User: The target is a bacterial OmpR/PhoB-type domain-containing protein.

Target sequence: MGTLIIDLDKFEVTAEGAKVELTATEFKILQLLASRRGRVLTRDQILDFLWGTEKAVVDRTVDVHIRNLREKLGAAASLIKNIRGVGYKLEE

Starting nanobody, numbered sequentially along the chain: DVQLVESGGGLVQPGGSLRLSCAYSGSLGSSFFMDWYRQAPGKERELVAGIVVTRRSGADSTNYADSVKGRFTISRDSAKNTVYLQMNSLKPEDTAVYYCNANVFRGGRLYNYWGQGTQVTVSS

Computed backbone of the complex, before any changes:
Amino acid sequence: MGTLIIDLDKFEVTAEGAKVELTATEFKILQLLASRRGRVLTRDQILDFLWGTEKAVVDRTVDVHIRNLREKLGAAASLIKNIRGVGYKLEE
Amino acid sequence: DVQLVESGGGLVQPGGSLRLSCAYSGSLGSSFFMDWYRQAPGKERELVAGIVVTRRSGADSTNYADSVKGRFTISRDSAKNTVYLQMNSLKPEDTAVYYCNANVFRGGRLYNYWGQGTQVTVSS
Repeated sequence: MGTLIIDLDKFEVTAEGAKVELTATEFKILQLLASRRGRVLTRDQILDFLWGTEKAVVDRTVDVHIRNLREKLGAAASLIKNIRGVGYKLEE
Repeated sequence: DVQLVESGGGLVQPGGSLRLSCAYSGSLGSSFFMDWYRQAPGKERELVAGIVVTRRSGADSTNYADSVKGRFTISRDSAKNTVYLQMNSLKPEDTAVYYCNANVFRGGRLYNYWGQGTQVTVSS
């Protein structure tokens, strides 16, 4: 479907052969999803990994960042699956 | 710095059981992933089971490969800094080197650590 390459050493993302500029938060979410490819992370788990329990951050914050990430990924956005009622995963 | 050491492998007859341990030194923090992978001779390393541990209280979330679901159970003992893989109803096709793997989010970066592996042989 889409081609997505994540270079963790260089903090670079290439989607469909083109470099994509992500915010720090967008990159962290993509990195986290990619580390568990094919397996769902709940919104609470994503929140906990990125912001912890110290901040009153709601589930919609995750959704907003995922939406922005998907807009930047173009065709590769299809790799980020919304598992309704559960969370998100990265899967071909 | 994090080090992972697997133990508990060995030779067992089909239908038998083993419990693997993955002891970790150093701090994983309060939120991390631990996975068990296995690699049989001539095959690619494959995911067996995983556990997601979060800072929030509540049950850890677990997942299993279809080939081991119902037979293997991943668990942890935080007081002992150890993750376990209980393997029941073992089959010859479970023969492999089993590796534990940790993923830790630290300083805005995801770090990955591997153990050296432990051999499991299921043979009559």

All structures and outcomes here are computed predictions, with no experimental measurement behind them.

How does the first trial, F33R+D35P+F105Y, fare?

Model: It scores far below the starting design, which remains the running best. Originally, F33 in CDR1 rests against the target's L32, S35, R36 and F49, nearby D35 forms salt bridges with target R36 and R39, and F105 in CDR3 lies against target K28, F49 and L50. The variant cannot be placed reliably. Adding a positive charge and removing a negative one near arginines is plausibly harmful, but no swap is isolated.

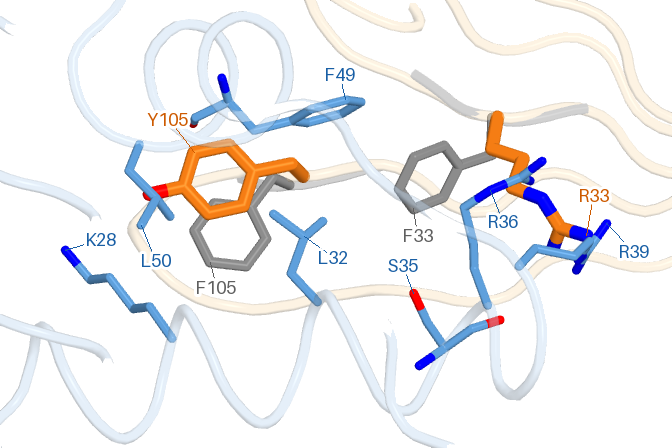
F33R and F105Y are laid onto the earlier pose near target K28, R36, R39 and F49, with old side chains gray, new ones orange and target residues blue. Only one of the repeated predictions is pictured each time, with dashes for its possible hydrogen bonds; a bond that most other predictions lack is treated as absent in the text.

User: What about F33Q alone?

Model: The predicted effect is negative. Glutamine still touches target F49 and hydrogen bonds to target K28, Q31 and S35, but the pose shifts. The binder's T62 and N63 pick up contacts, while its D35 loses the salt bridge to target R39 and its S31 the hydrogen bond to target D48. New polar bonds apparently do not make up for an aromatic ring here.

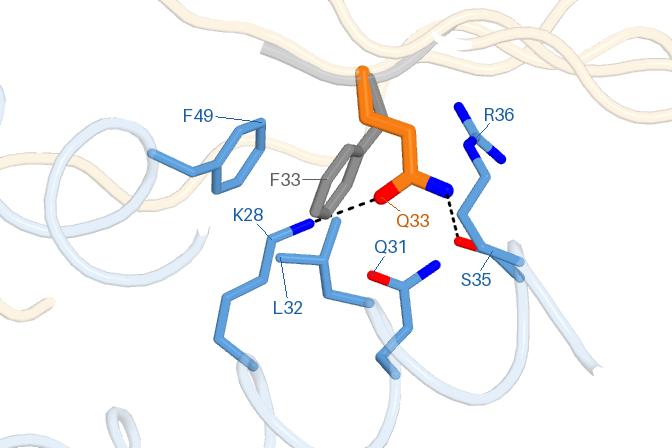
F33Q is shown near target K28, Q31, S35 and F49, with the old binder laid onto the new pose.

User: And F33W+V52I?

Model: This pair scores above the start and becomes the running best. W33 meets the same target residues as the phenylalanine did. In CDR2, I52 keeps valine's contacts with target R36, Q45 and F49 but not L41, and the binder's L110 loses touch with target S35. Larger hydrophobic side chains may fill the space around target F49 more fully, though either swap could be responsible.

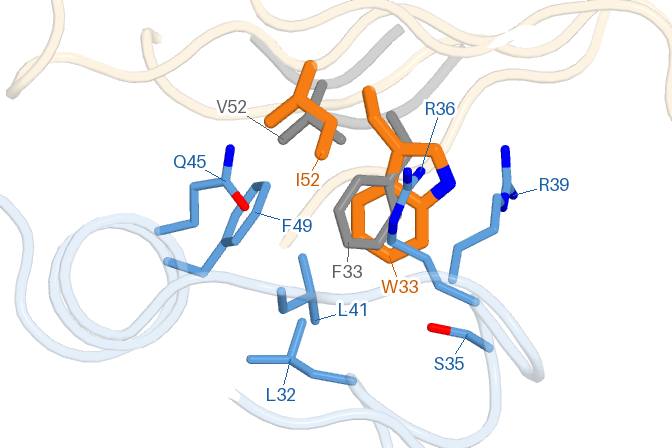
F33W and V52I are shown with target L32, R36, Q45 and F49.

User: What does G50A do on that background?

Model: It has a large negative predicted effect and is dropped. Both glycine and alanine at this CDR2 position only graze target R39, but the binder's framework residue N63 loses its hydrogen bond to that arginine. The added methyl may disturb the local structure, although the contacts hardly explain so large a fall.

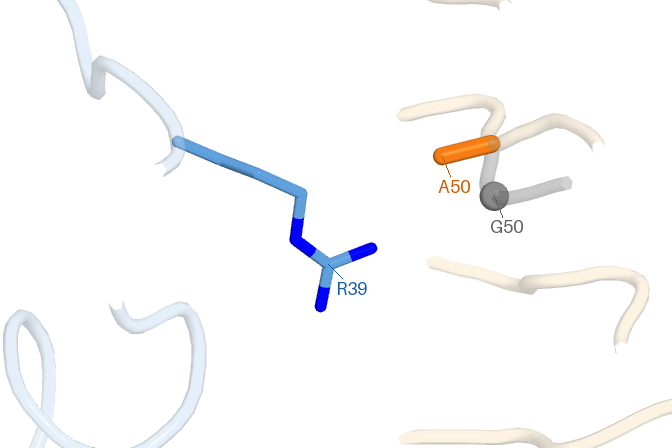
G50A is shown beside target R39.

User: How about W33E+G108Y+R109Y?

Model: The variant scores far below the running best. Before the swaps, W33 covers the patch around target L32 and F49, while in CDR3, G108 brushes target K28 and R109 leans on target F11. No dependable pose emerges afterward. Losing the ring at 33 would fit the F33Q result, but the tyrosines may also contribute.

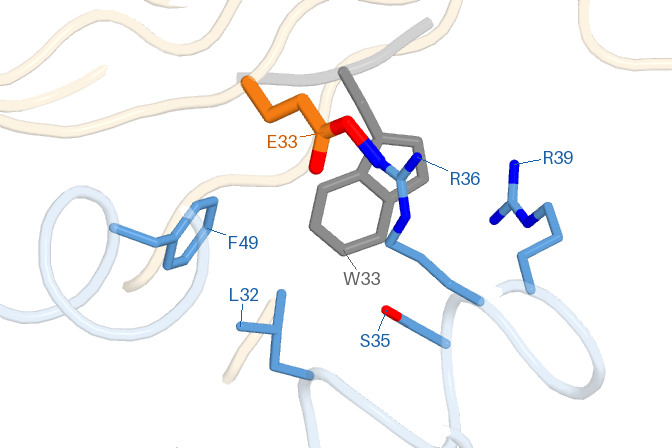
W33E is shown among target L32, S35, R36 and F49.

User: What happens with G108L?

Model: The predicted effect is positive, and L108 joins W33 and I52 in the running best. Where glycine only skimmed target K28, leucine reaches target F11, A24 and F27, and its backbone hydrogen bonds to target Q31. The pose shifts: W33 trades target S35 for L41 and Q45, I52 gains target D48, and the binder's S31 lets go of target D48 and F49. The likely benefit is that leucine covers a hydrophobic patch that glycine cannot reach.

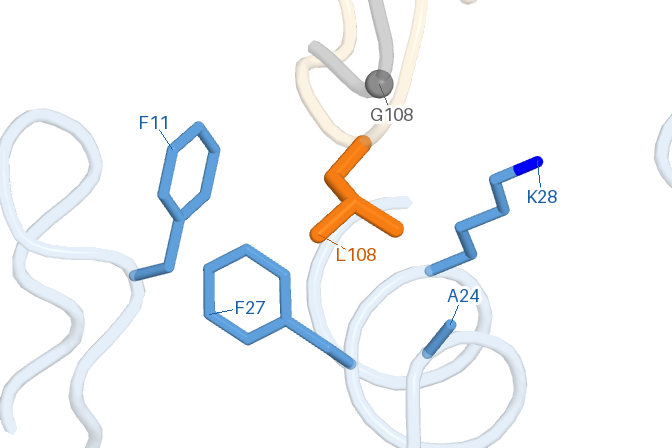
G108L is shown near target F11, A24, F27 and K28, with the old binder laid onto the new pose.

User: And D35W+V104H?

Model: That scores far below the running best. The binder's D35 had paired with target R36, whereas W35 sits against target F11 and K28 in a different pose altogether. In CDR3, V104 had lightly touched target F49, and H104 finds no lasting partner. The salt bridge may help orient the nanobody, though the histidine's part cannot be separated.

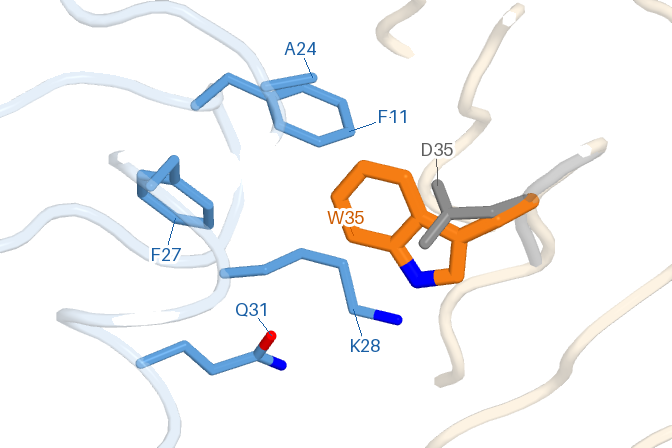
D35W is shown near target F11, F27 and K28, with the old binder laid onto the new pose.

User: What comes of L108G+L110E?

Model: A strongly negative predicted effect. Restoring glycine removes the side chain covering target F11, A24 and F27. L110, also in CDR3, had nestled against target Q31, L32 and F49, with a backbone hydrogen bond to Q31. The variant has no trustworthy pose, but undoing a favorable swap while putting a charge on a largely nonpolar surface could explain the result.

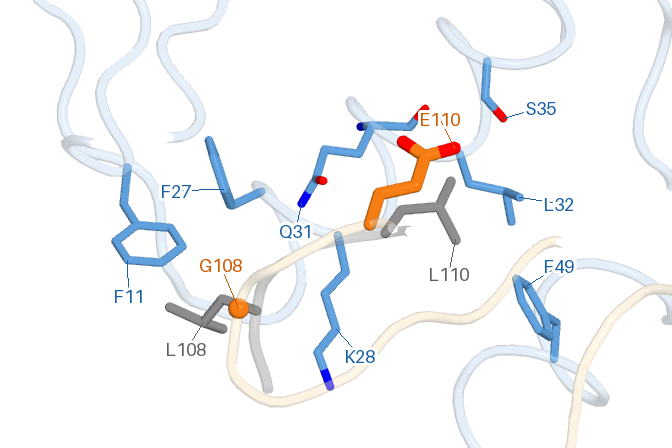
L108G and L110E are laid onto the earlier pose near target F11, F27, Q31 and F49.

User: How does L110Y compare?

Model: It scores far below the running best. Leucine's contacts with target Q31, L32 and F49 give way to an uncertain placement of the whole binder. Since this is a single swap, position 110 itself is sensitive, perhaps because a long, rigid ring does not fit where a branched side chain does.

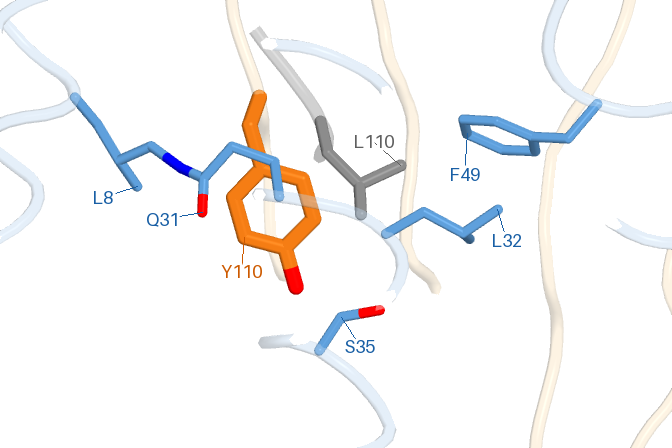
L110Y is shown with target Q31, L32, S35 and F49.

User: What about D35E+N103Y?

Model: It scores about level with the running best, so neither swap is carried forward. E35 forms salt bridges with target R36 and R39, where aspartate in this pose reaches only R36. In CDR3, Y103 presses against target S35, R36 and F49, where asparagine only grazed the last two. Added contacts need not improve a design, although a longer acid at 35 seems tolerated in this pairing.

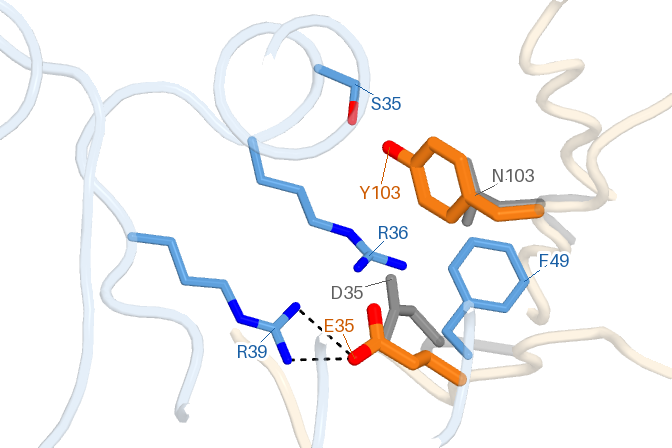
D35E and N103Y are shown with target S35, R36, R39 and F49.

User: And L110A?

Model: Its predicted effect is negative. Alanine still touches target Q31 but loses the backbone hydrogen bond to it, along with the contacts to target L32 and F49. As the pose shifts, the binder's D35 regains target R39, while its S61 loses a hydrogen bond to target D48. Taken with the tyrosine result, this suggests that position 110 needs a medium-sized hydrophobic side chain.

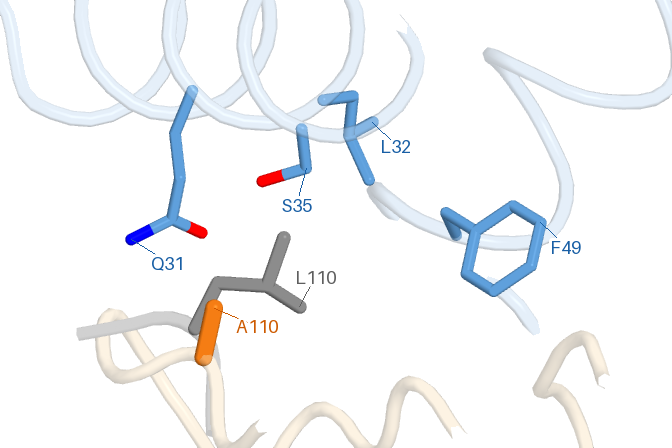
L110A is shown beside target Q31, L32 and F49.

User: What does W33Q+R55L+A59V give?

Model: A design that scores below the running best. Q33 hydrogen bonds to target S35 and R36 and stays against F49, but gives up tryptophan's reach to target L32, L41 and Q45. In CDR2, position 55 only brushes target T53 either way, and position 59 has no stable contact before or after. Lost hydrophobic coverage at 33 is the likeliest cause, in line with F33Q, though it is not isolated here.

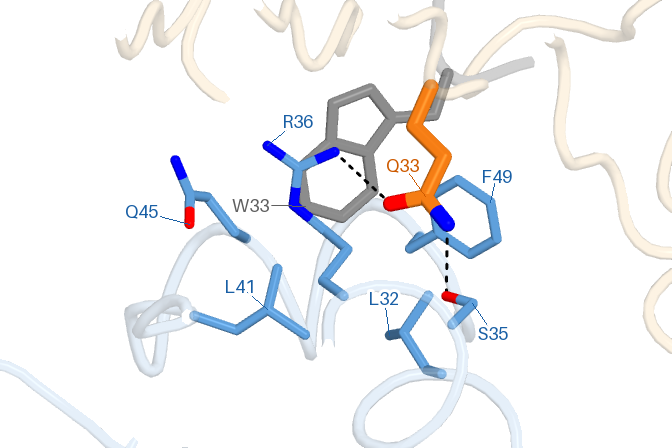
W33Q is shown among target L32, S35, R36, L41, Q45 and F49.

User: How about D35P+F105Y+R109Y?

Model: The predicted effect is large and negative. In the running best, D35 pairs with target R36, F105 meets target K28, F49 and L50, and R109 touches target L8 while forming a salt bridge with target D9. The variant's position is unresolved. The swaps remove both of those charges, and proline may also strain the backbone, so several causes are possible.

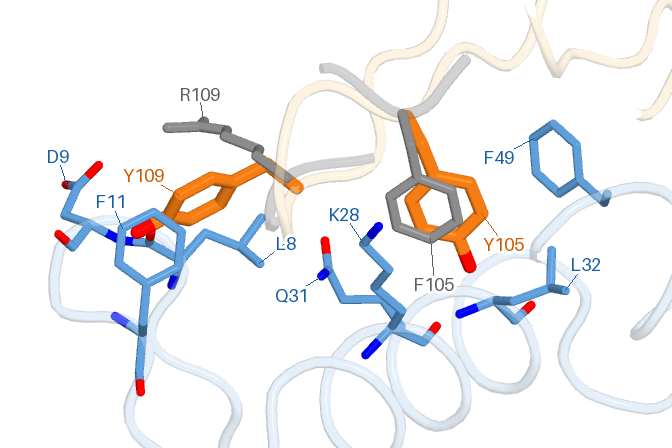
F105Y and R109Y are laid onto the earlier pose near target L8, D9, K28 and F49.

User: And T54N+F105T+R109F?

Model: This scores far below the running best. T54 in CDR2 had rested on target G52, and no reliable pose shows where the new side chains go. Threonine at 105 offers target F49 much less nonpolar surface, and phenylalanine at 109 cannot form a salt bridge with target D9. Either loss could matter.

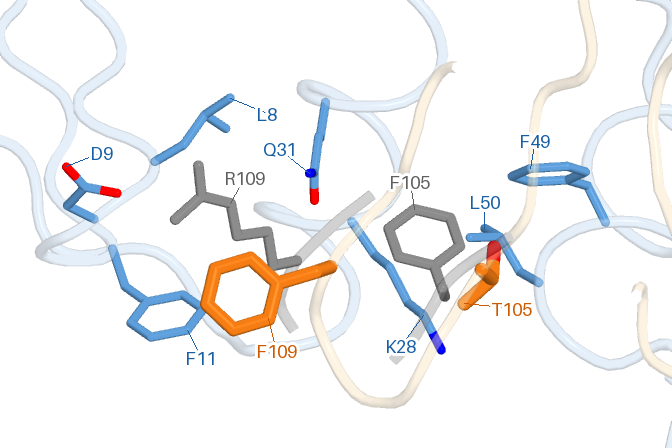
F105T and R109F are shown with target D9, K28, F49 and L50.

User: What is the outcome for I52M+F105P+R109E?

Model: The predicted effect is strongly negative. I52 had fitted against target Q45, D48 and F49, but the variant settles into no credible arrangement. Methionine is more flexible, proline removes the ring at 105 and constrains CDR3, and glutamate at 109 could repel target D9. Their shares cannot be told apart.

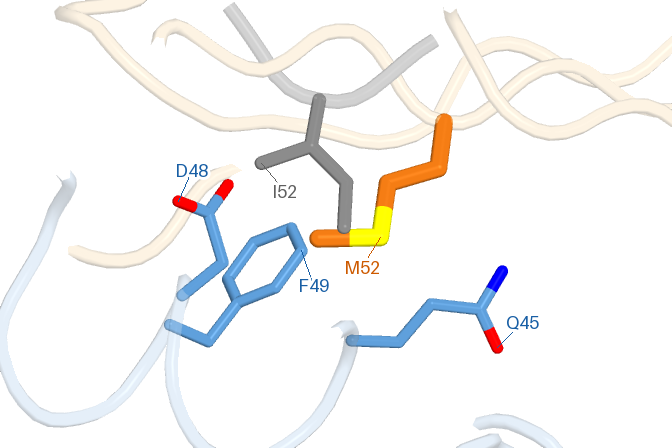
I52M is shown beside target Q45, D48 and F49.

User: How does R56H+F105D do?

Model: It scores far below the running best. D105 gains a salt bridge with target K28 but loses phenylalanine's contacts with target F49 and L50. In CDR2, R56 had lain against target T53, whereas H56 merely grazes target D48. The pose shifts, drawing W33 away from target L41 and Q45. A charge pair seems a poor substitute for nonpolar contact at 105, though R56H may share the cost.

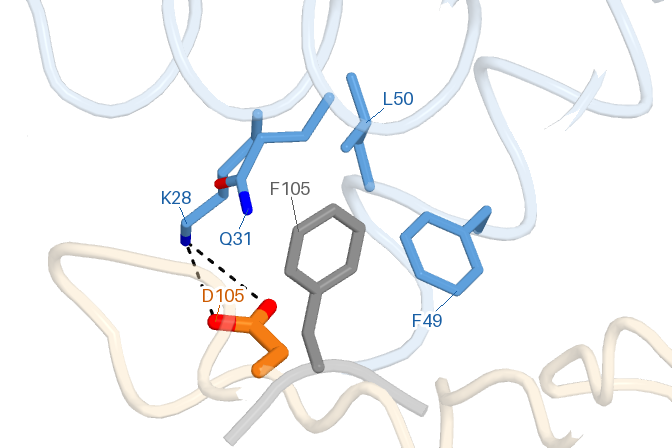
F105D is shown with target K28, Q31, F49 and L50.

User: What about S30D+S31N+S57T?

Model: This scores above the running best and replaces it. In CDR1, N31 lightly touches target D48, F49 and G52, where serine had no persistent contact. Position 30 in CDR1 and position 57 in CDR2 hold no steady contact before or after. Such faint changes do not really explain the gain, and no single swap can take the credit.

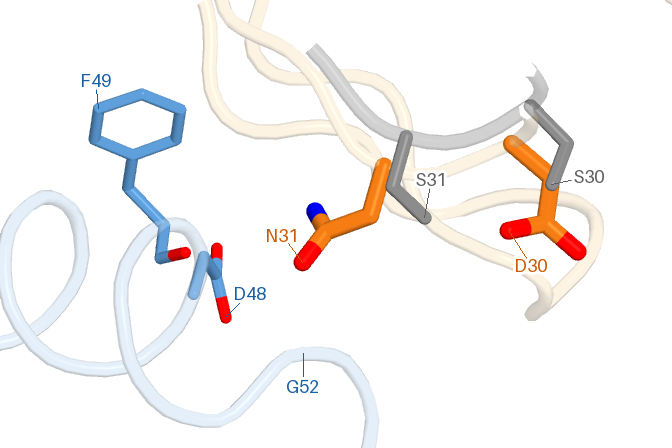
S30D and S31N are shown with target D48, F49 and G52.

User: Which design is best overall, and what does this target want from a binder?

Model: The best carries S30D+S31N+F33W+V52I+S57T+G108L. It scores far above the start, and its interface is predicted with confidence.

Final sequence: DVQLVESGGGLVQPGGSLRLSCAYSGSLGDNFWMDWYRQAPGKERELVAGIIVTRRTGADSTNYADSVKGRFTISRDSAKNTVYLQMNSLKPEDTAVYYCNANVFRGLRLYNYWGQGTQVTVSS

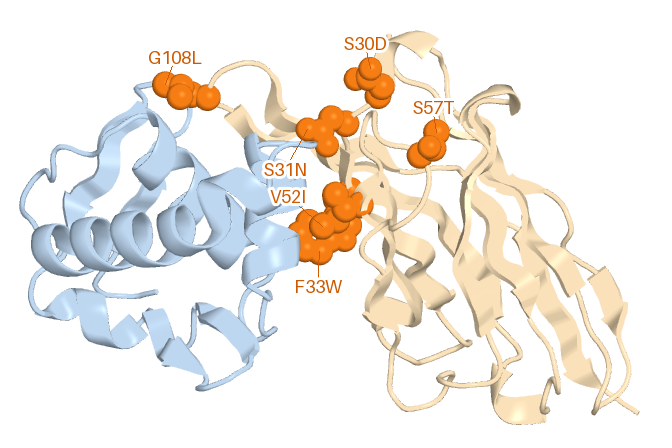
The whole final complex is shown with the target pale blue, the binder pale orange and the side chains that differ from the start as orange spheres.

The predictions favor hydrophobic coverage around target F49: an aromatic residue at binder position 33, a branched one at 52, phenylalanine at 105 and leucine at 110. They also favor leucine at 108 on the patch of target F11, A24 and F27, with the backbones of 108 and 110 hydrogen bonding to target Q31. Single swaps support the preferences at 33, 108 and 110, while those at 52 and 105 rest on combined swaps.

Around this core, the favored design matches charges, with an acid at 35 facing target R36 and arginine at 109 facing target D9, though neither position is tested alone. Its framework contributes too, with Y37 hydrogen bonding to target R39, L47 resting against that arginine, and S61 hydrogen bonding to target D48.

The predictions argue against trading the rings at 33 or 105 for polar or charged side chains, even when new hydrogen bonds or salt bridges appear. They also disfavor alanine in place of the binder's G50, a much smaller or bulkier residue at 110, and combinations that remove the charge at 35 or 109.